# Mutating a minibinder against a Pedobacter NodB homology protein

The target is a NodB homology domain-containing protein from Pedobacter.

Target sequence: MLHHVAEQPHPSLQTWCISHGKFLEFLNCIEEQQLQTTTFHEIVSQKFTAKDLKNRIIITFDDCAAELFEFAIPELLKRGMKAVFYMPSNHIDGENTWDIEEFAMSSVKLMNLDQLRHLLALGMEIGSHGENHIRLNKVSEATAYQDIAGSKQNLETLLQSPVYSFAYPYGKIPAKHQKMLVKAGYTFGLSIYTSVETRYTLRRFAINETDDWKIITMKLGKRYRLMRALYDPILLLKNRVVKD

Starting binder: MSDFDVELDIDRMQIYISVGDKSLTGSNLENYHHEMDEDEIFYLINKDGKTVLLDAKDSSGEYKGELLNV

Modelled complex:
Amino acid sequence: MLHHVAEQPHPSLQTWCISHGKFLEFLNCIEEQQLQTTTFHEIVSQKFTAKDLKNRIIITFDDCAAELFEFAIPELLKRGMKAVFYMPSNHIDGENTWDIEEFAMSSVKLMNLDQLRHLLALGMEIGSHGENHIRLNKVSEATAYQDIAGSKQNLETLLQSPVYSFAYPYGKIPAKHQKMLVKAGYTFGLSIYTSVETRYTLRRFAINETDDWKIITMKLGKRYRLMRALYDPILLLKNRVVKD
Amino acid sequence: MSDFDVELDIDRMQIYISVGDKSLTGSNLENYHHEMDEDEIFYLINKDGKTVLLDAKDSSGEYKGELLNV
């Protein structure tokens, strides 16, 4: 899970950004571990089993910042790597207005429709990040479903390409998430921390600027995934003990 | 202010749980499992079948974590 890759980000964006050097270290670590990148389209179309997915990784980017074309996307292409980009469907050719309003962050330009089509032509994948990047657990069931289903329909219409996966904004999973995703026609759902991992609540981990080679290597390993299966349920208890 | 915390130390592949003055370090993941019942009470259970972390609502309706048998 990644958001921004920039050498000199605006100070308000630094928490969600890794340097060019850190991004290269991440990609080098993927190659050193002999991991192959894949997409949800490839998993569905090739009918990959759990055995086929051994030693495969999905690289994901949230929010579709247009600046990803400056460094991150070219570096993936040089290595023959694929990634999935999660687009808030009502903000194509727009900005990260939710971050500006909530956190007083600097404005970030998001990809326009031609840029999204270019990603598809390059062999990348587009997933849904909802319509408006809302916390789906904080709204009515009807509002959450409209955001989930409407975004798939909108993106597929504009891109003329299937959308297989939904990434929950902020990692916030709504109460009836599986029913909503199945009804909307998604095959996969992505969170960050998940108490019980399913096809509709896939775990993700971030790469941070402070992560060294050892930490990145550990995060790519099987033991880290097992640790998250114990850690995530306990972390989520903290959220219900501490308001917010 | 909450006195419940959990940390993942990736360098050591250890989980640290603290509640008040009590703590638990989970370095052998196969020795624990978790359950949540219909009343949303969470149980972390060790290999001996003992609950070591319990998280349930108190009389005020707030969740209270408690380390047990540590």
């Amino acid at each position: 899970m990644l958001h921004h890759v920039a050498e000199q980000p605006h100070p308000s964006l630094q928490t969600w950004c890794i340097s060019h050097g850190k991004f290269l270290e991440f990609l080098n670590c993927i190659e050193e571990q002999q991991l192959q990148t894949t997409t949800f389209h490839e998993i569905v179309s090739q009918k990959f089993t759990a055995k086929d997915l051994k030693n495969r990784i999905i690289i994901t980017f949230d929010d579709c910042a247009a600046e990803l074309f400056e460094f991150a996307i070219p570096e993936l292409l040089k290595r023959g790597m694929k990634a999935v980009f999660y687009m808030p469907s009502n903000h194509i050719d727009g900005e990260n207005t939710w971050d500006i309003e909530e956190f007083a962050m600097s404005s970030v330009k998001l990809m326009n429709l031609d840029q999204l089509r270019h990603l598809l032509a390059l062999g990348m994948e587009i997933g849904s990040h909802g319509e408006n990047h809302i916390r789906l657990n904080k709204v009515s069931e009807a509002t959450a479903y409209q955001d989930i289903a409407g975004s798939k329909q909108n993106l597929e219409t504009l891109l003329q390409s299937p959308v297989y996966s939904f990434a929950y904004p902020y990692g916030k999973i709504p109460a009836k998430h599986q029913k909503m995703l199945v009804k909307a026609g998604y095959t996969f759902g992505l969170s960050i921390y998940t108490s019980v991992e399913t096809r509709y609540t896939l775990r993700r981990f971030a790469i941070n600027e402070t992560d060294d080679w050892k930490i990145i290597t550990m995060k790519l390993g099987k033991r880290y995934r097992l640790m998250r299966a114990l850690y995530d349920p306990i972390l989520l208890l903290k959220n219900r003990v501490v308001k917010d | 202010m909450s006195d419940f915390d959990v940390e993942l130390d990736i360098d050591r592949m250890q989980i640290y749980i603290s509640v008040g003055d009590k703590s638990l370090t989970g370095s052998n993941l196969e020795n624990y499992h978790h359950e949540m019942d219909e009343d949303e009470i969470f149980y972390l259970i060790n290999k001996d079948g003992k609950t070591v972390l319990l998280d349930a609502k108190d009389s005020s309706g707030e969740y209270k974590g408690e380390l047990l048998n540590v």

Nothing here was measured; every structure and outcome is a computed prediction.

## The binder's N-terminal loop and first two strands

Round 1. Binder F4, in a loop, rests against target I234, L237, K238 and V241. Is F4V a gain or a loss for binding?

Prediction: Seemingly a large loss, so the starting design remains the incumbent. The variant cannot be placed reliably on the target. In this version of the binder, the broad phenylalanine ring may supply an anchor that the smaller valine cannot.

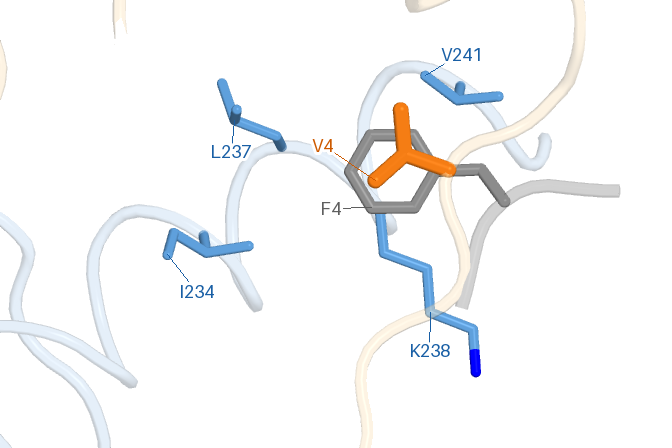
F4V overlaid on the incumbent's pose, with the old side chain gray, the new one orange, and target I234, L237, K238 and V241 blue. Here and below, any dashes link polar atoms that lie close in one sampled model; only those that persist from model to model count as bonds in the text.

Round 2. Binder E7, on strand 1, only grazes target Y231. Does the E7F variant bind more tightly than the incumbent?

Prediction: No; modelled binding is far weaker, and no dependable complex emerges. Glutamate's slight contact does not explain so large an effect.

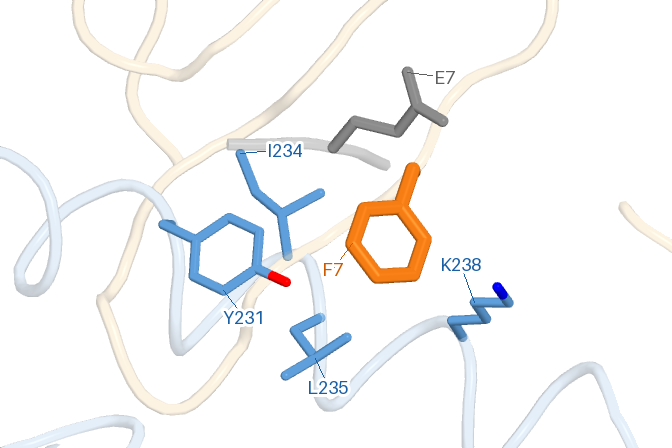
E7F overlaid on the incumbent's pose, beside target Y231, I234, L235 and K238.

Round 3. Does F4R, replacing the binder ring that lies on target I234, L237, K238 and V241, give better affinity?

Prediction: No, much poorer computed affinity, with an uncertain binding position. Arginine probably fits badly because it brings a positive charge to a largely nonpolar patch beside the positive K238.

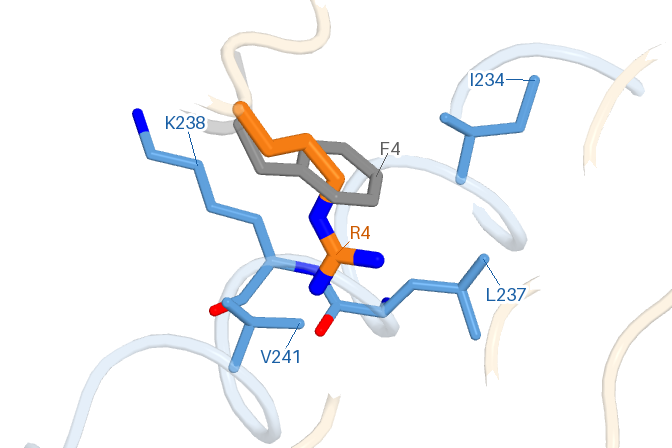
F4R overlaid on the incumbent's pose, beside target I234, L237, K238 and V241.

Round 4. Binder I17, on strand 2, leans on I234 in the target helix. Does I17E hurt binding?

Prediction: Yes, predicted binding suffers badly. No convincing bound arrangement is found, plausibly because burying a carboxylate against isoleucine strips away its water without offering a polar partner.

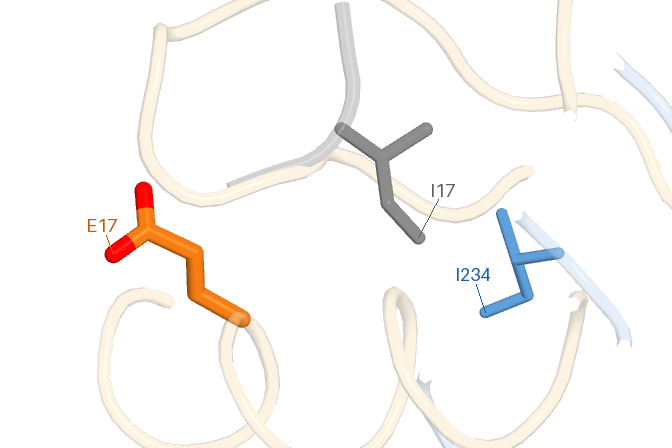
I17E overlaid on the incumbent's pose, beside target I234.

Round 5. Binder L8, on strand 1, sits against target M227 and Y231. Is it correct that L8W outperforms the incumbent?

Prediction: No, it is expected to underperform by a wide margin, and its placement is unresolved. Tryptophan may be too bulky for the space that leucine fills between these turns of the helix.

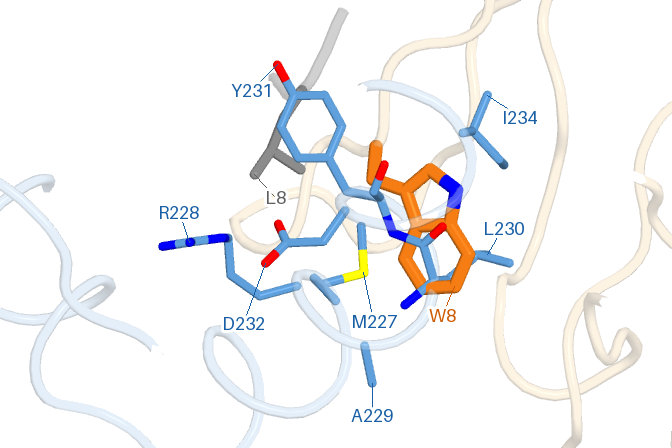
L8W overlaid on the incumbent's pose, among target residues including M227, R228, L230 and Y231.

## From the target helix to the R240 loop

Round 6. Binder M36, on strand 4, lightly brushes target L237 and R240. Would M36F be a gain or a loss?

Prediction: Apparently a heavy loss, with no trustworthy model of the complex. The faint contacts offer little explanation, though a rigid ring might not fit where flexible methionine does.

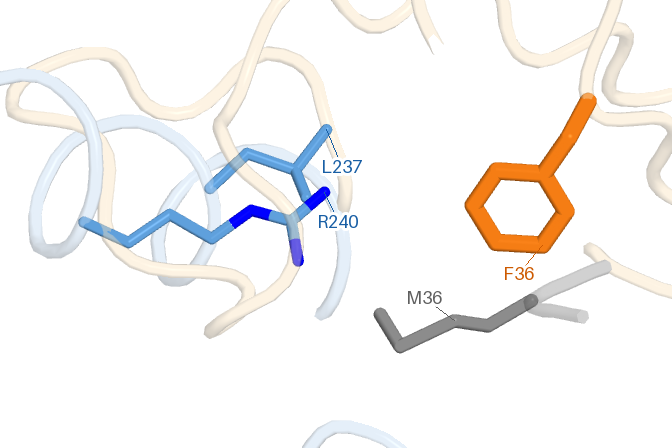
M36F overlaid on the incumbent's pose, beside target L237 and R240.

Round 7. Binder L29, in a loop, covers target L226, M227 and L230. Does L29R make binding tighter?

Prediction: No; binding is computed to be much weaker, and the binder's position becomes doubtful. All three target side chains are hydrophobic, so they probably make poor neighbours for a long, charged arginine.

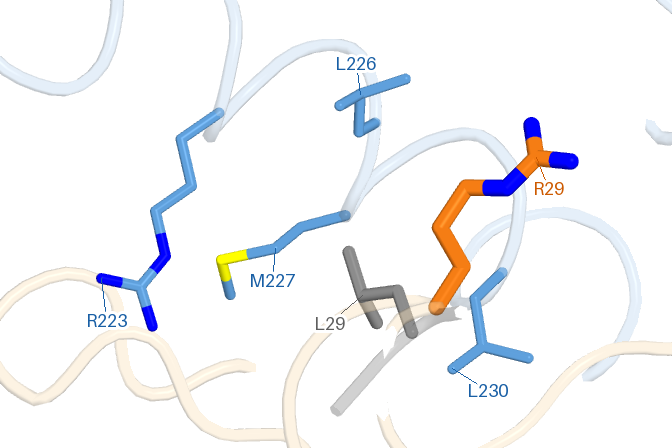
L29R with target R223, L226, M227 and L230.

Round 8. Binder E40, on strand 5, hydrogen-bonds through its backbone to target R240. Does E40M improve affinity over the incumbent?

Prediction: No, predicted affinity is far poorer, and no reliable docking results. Methionine has the same backbone, so that bond alone does not account for the drop. Losing a negative charge near R240 may matter.

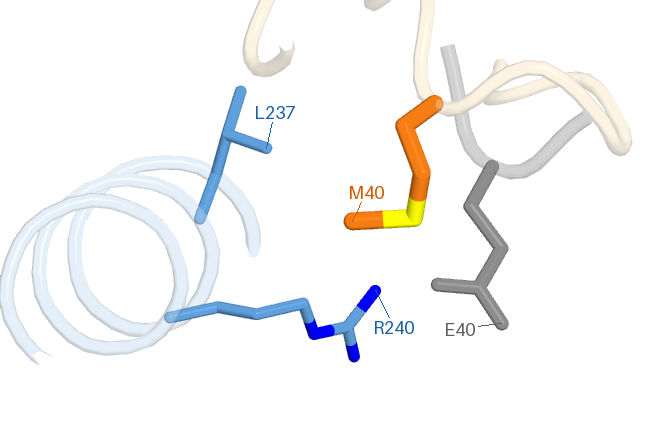
E40M with target L237 and R240.

Round 9. Binder D55, on strand 6, touches target L237 and holds R240 through both a salt bridge and a backbone hydrogen bond. Would D55A harm binding?

Prediction: Yes, modelled binding suffers severely, leaving no well-defined complex. Alanine cannot form the salt bridge, which likely helps secure the target loop. The starting design is still the incumbent.

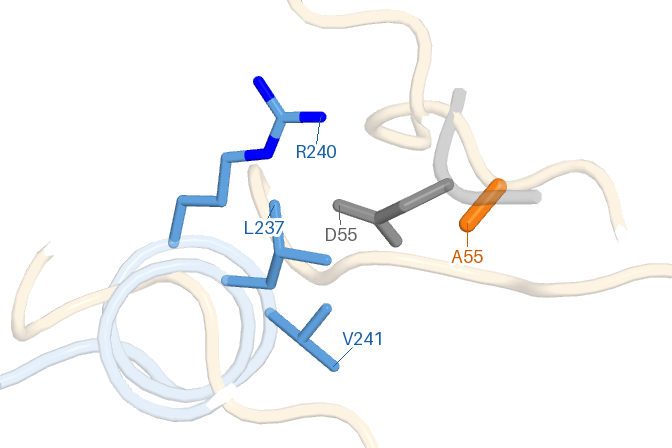
D55A overlaid on the incumbent's pose, beside target L237, R240 and V241.

Round 10. L29P changes the binder loop residue lying on target L226, M227 and L230. Is it fair to say this variant outperforms the incumbent?

Prediction: Yes, by a large computed margin, and L29P is carried forward. Proline keeps the same partners. Binder S2 gains a hydrogen bond to the backbone of target L237, the backbone of binder S27 bonds to target R223, and binder L44 meets target L230. Binder F4 and Y63 both let go of target V241. Proline may stiffen the loop in a useful shape while preserving the nonpolar surface that arginine would disrupt.

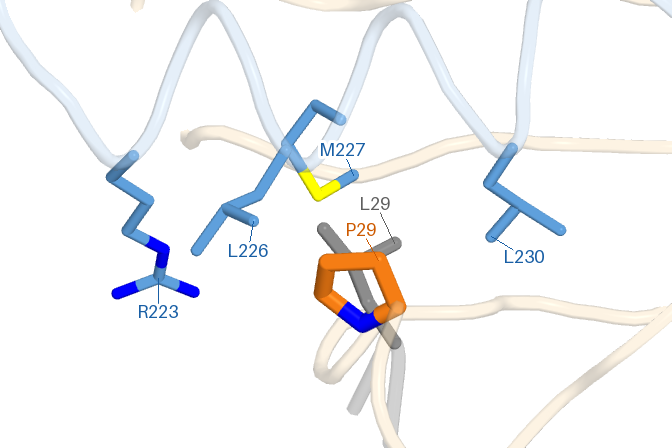
L29P with target R223, L226, M227 and L230.

Round 11. The backbone of binder E40 still bonds to target R240 in the new incumbent. Is E40Q a gain or a loss?

Prediction: Seemingly a loss, so E40 stays. Glutamine retains the backbone bond, but binder S2 loses its bond to target L237. Since glutamine is close to glutamate in shape, and methionine also fared poorly, the negative charge is the likely asset here.

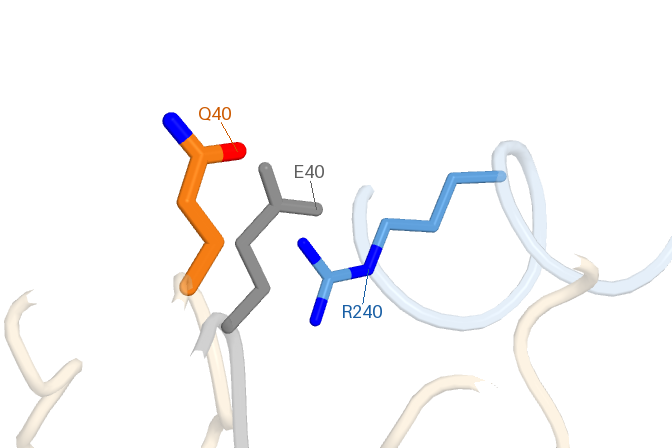
E40Q with target R240.

Round 12. Binder L53, on strand 6, contacts target I234. Does the L53V variant hold the target more tightly?

Prediction: No; expected binding is far weaker, with no credible placement. Valine is shorter and branches nearer the backbone, so it may leave a gap or disturb the binder's own packing around this site.

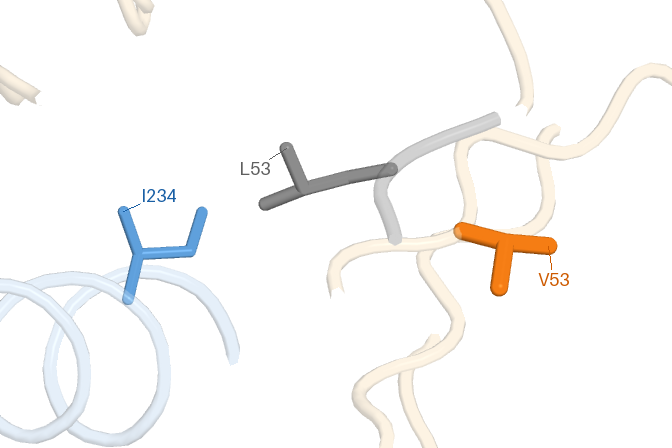
L53V with target I234.

## The binder's sheet and its edges

Round 13. Binder G26, on strand 3, scarcely reaches target M227. Does G26I give better affinity than the incumbent has?

Prediction: Yes, better predicted affinity, and G26I joins L29P in the incumbent. The new side chain settles against target L230, and binder L8 picks up target R228, although the bond from binder S2 to target L237 disappears. Isoleucine probably fills a nonpolar space that glycine left open, and it generally suits a strand better.

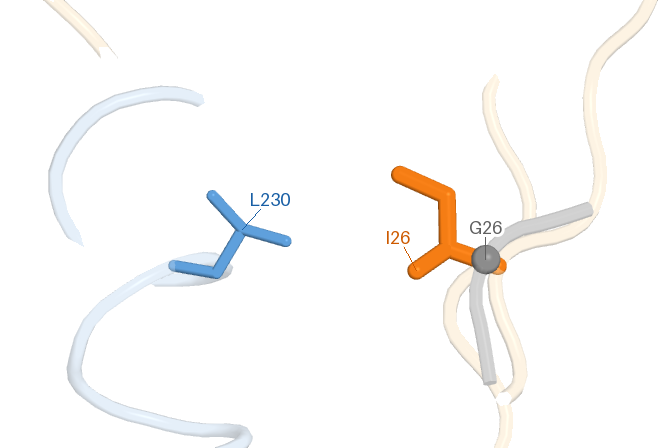
G26I with target L230.

Round 14. Binder F4 now lies against target I234, L237 and K238. With P29 and I26 in place, does F4V hurt binding?

Prediction: No, it is predicted to help, and F4V enters the incumbent. Valine touches only target L237, while binder M1, S2 and M36 gain contacts with target K238, L237 and R240, respectively. Binder L53 loses target I234, which suggests that this contact alone does not explain round 12.

The same mutation was strongly unfavorable in round 1. Perhaps better support elsewhere makes the ring dispensable, and a smaller residue lets the binder's N-terminus lie closer to the target. A mutation's effect can reverse when its background changes.

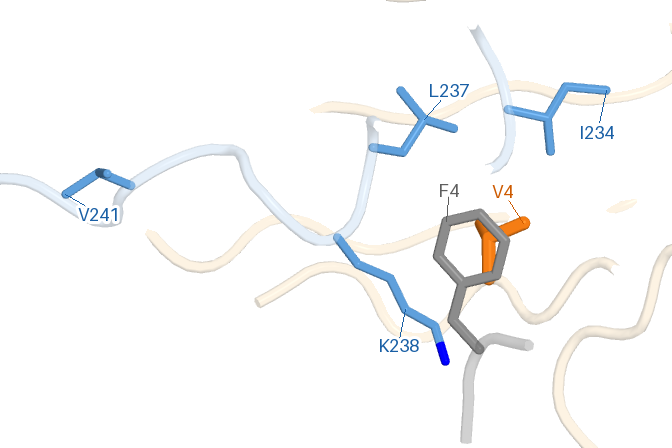
F4V with target I234, L237, K238 and V241.

Round 15. Binder Q14, on strand 2, makes only glancing contact with target M227. Is it correct that Q14R outperforms the incumbent?

Prediction: No; computed performance is on par, and Q14 is retained. Arginine also just skims M227, so this side chain probably contributes little to the interface.

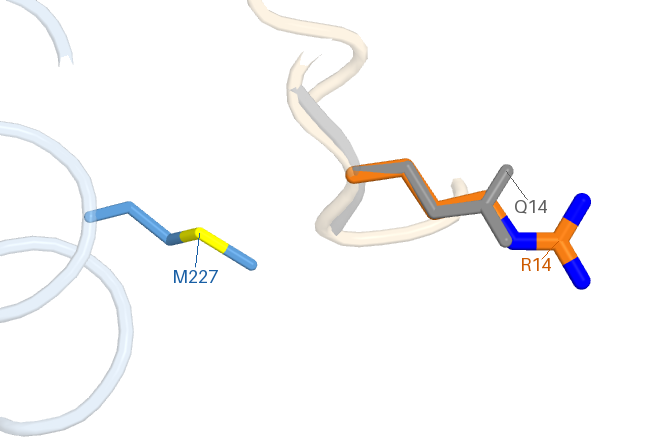
Q14R with target M227.

Round 16. Binder I17 still meets target I234 from strand 2. Does I17Y amount to a gain or a loss?

Prediction: Seemingly a large loss, and the incumbent stands. Tyrosine keeps the I234 contact and hydrogen-bonds to the backbone of target L230. Binder H34 bonds to the backbone of target A229, and binder L53 and Y63 reach target I234 and L237, respectively. However, binder M1 loses target K238, and binder S2 and V4 lose target L237. The larger ring may shift the helix away from the binder's N-terminus, at a cost that the new hydrogen bonds do not repay.

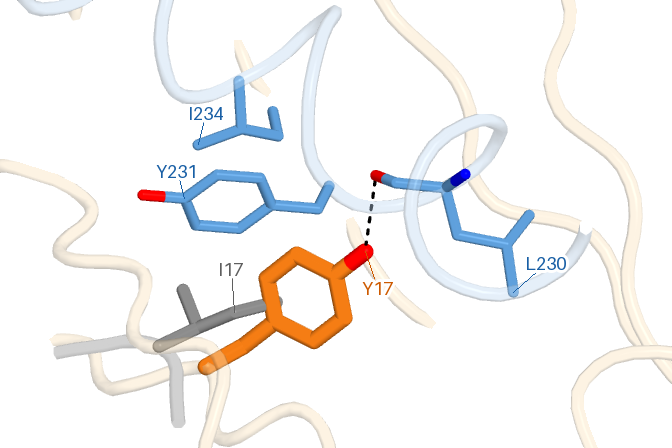
I17Y with target L230, Y231 and I234.

Round 17. Binder Y63, on strand 7, rests on target R240. Does Y63F bind more tightly than the incumbent?

Prediction: No, modelled binding is essentially unchanged, so Y63 stays. Phenylalanine lies against R240 too, suggesting that the hydroxyl adds little.

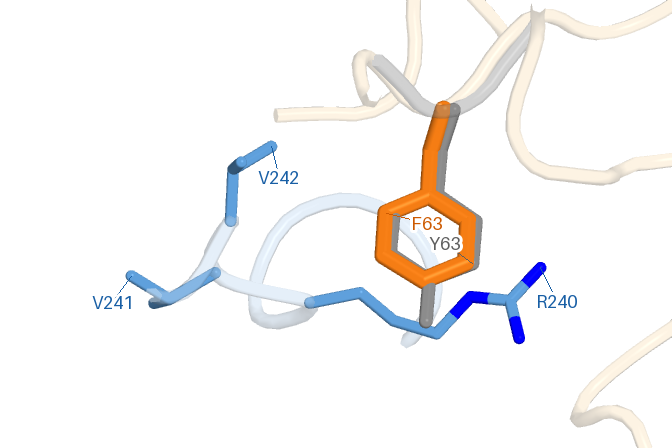
Y63F with target R240, V241 and V242.

## The interface as a whole

The best design of the series carries L29P, G26I and F4V. It ranks far above the start, and its interface is predicted with confidence.

Final binder: MSDVDVELDIDRMQIYISVGDKSLTISNPENYHHEMDEDEIFYLINKDGKTVLLDAKDSSGEYKGELLNV

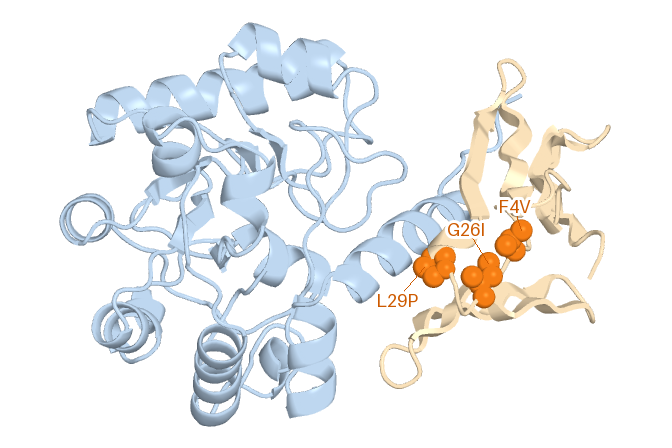
The final complex, with the target pale blue, the binder pale orange and the side chains that differ from the start as orange spheres.

What does this target want from a binder?

The predictions favor a hydrophobic sheet laid along the target helix. Binder V6, L8, I15 and I17 together cover target M227, L230, Y231 and I234, with binder I10 and M13 extending toward target M218 and Y224, and binder F42 toward target P233 and L237. Moderately sized aliphatic side chains are preferred at binder positions 8, 17, 26 and 53, and proline at 29. Valine is favored at position 4 once P29 and I26 are present, whereas the starting design does better with phenylalanine.

Acidic groups flank this surface in the models. Binder D55 and E40 are worth keeping near target R240. Binder D5 and D11 pair with target K238 and K214, though neither was varied. Binder positions 14 and 63 tolerate the mutations tried.

The predictions argue against charges at binder positions 4, 17 and 29, aromatic rings at 7, 8, 17 and 36, shortening L53, and removing either acid near target R240.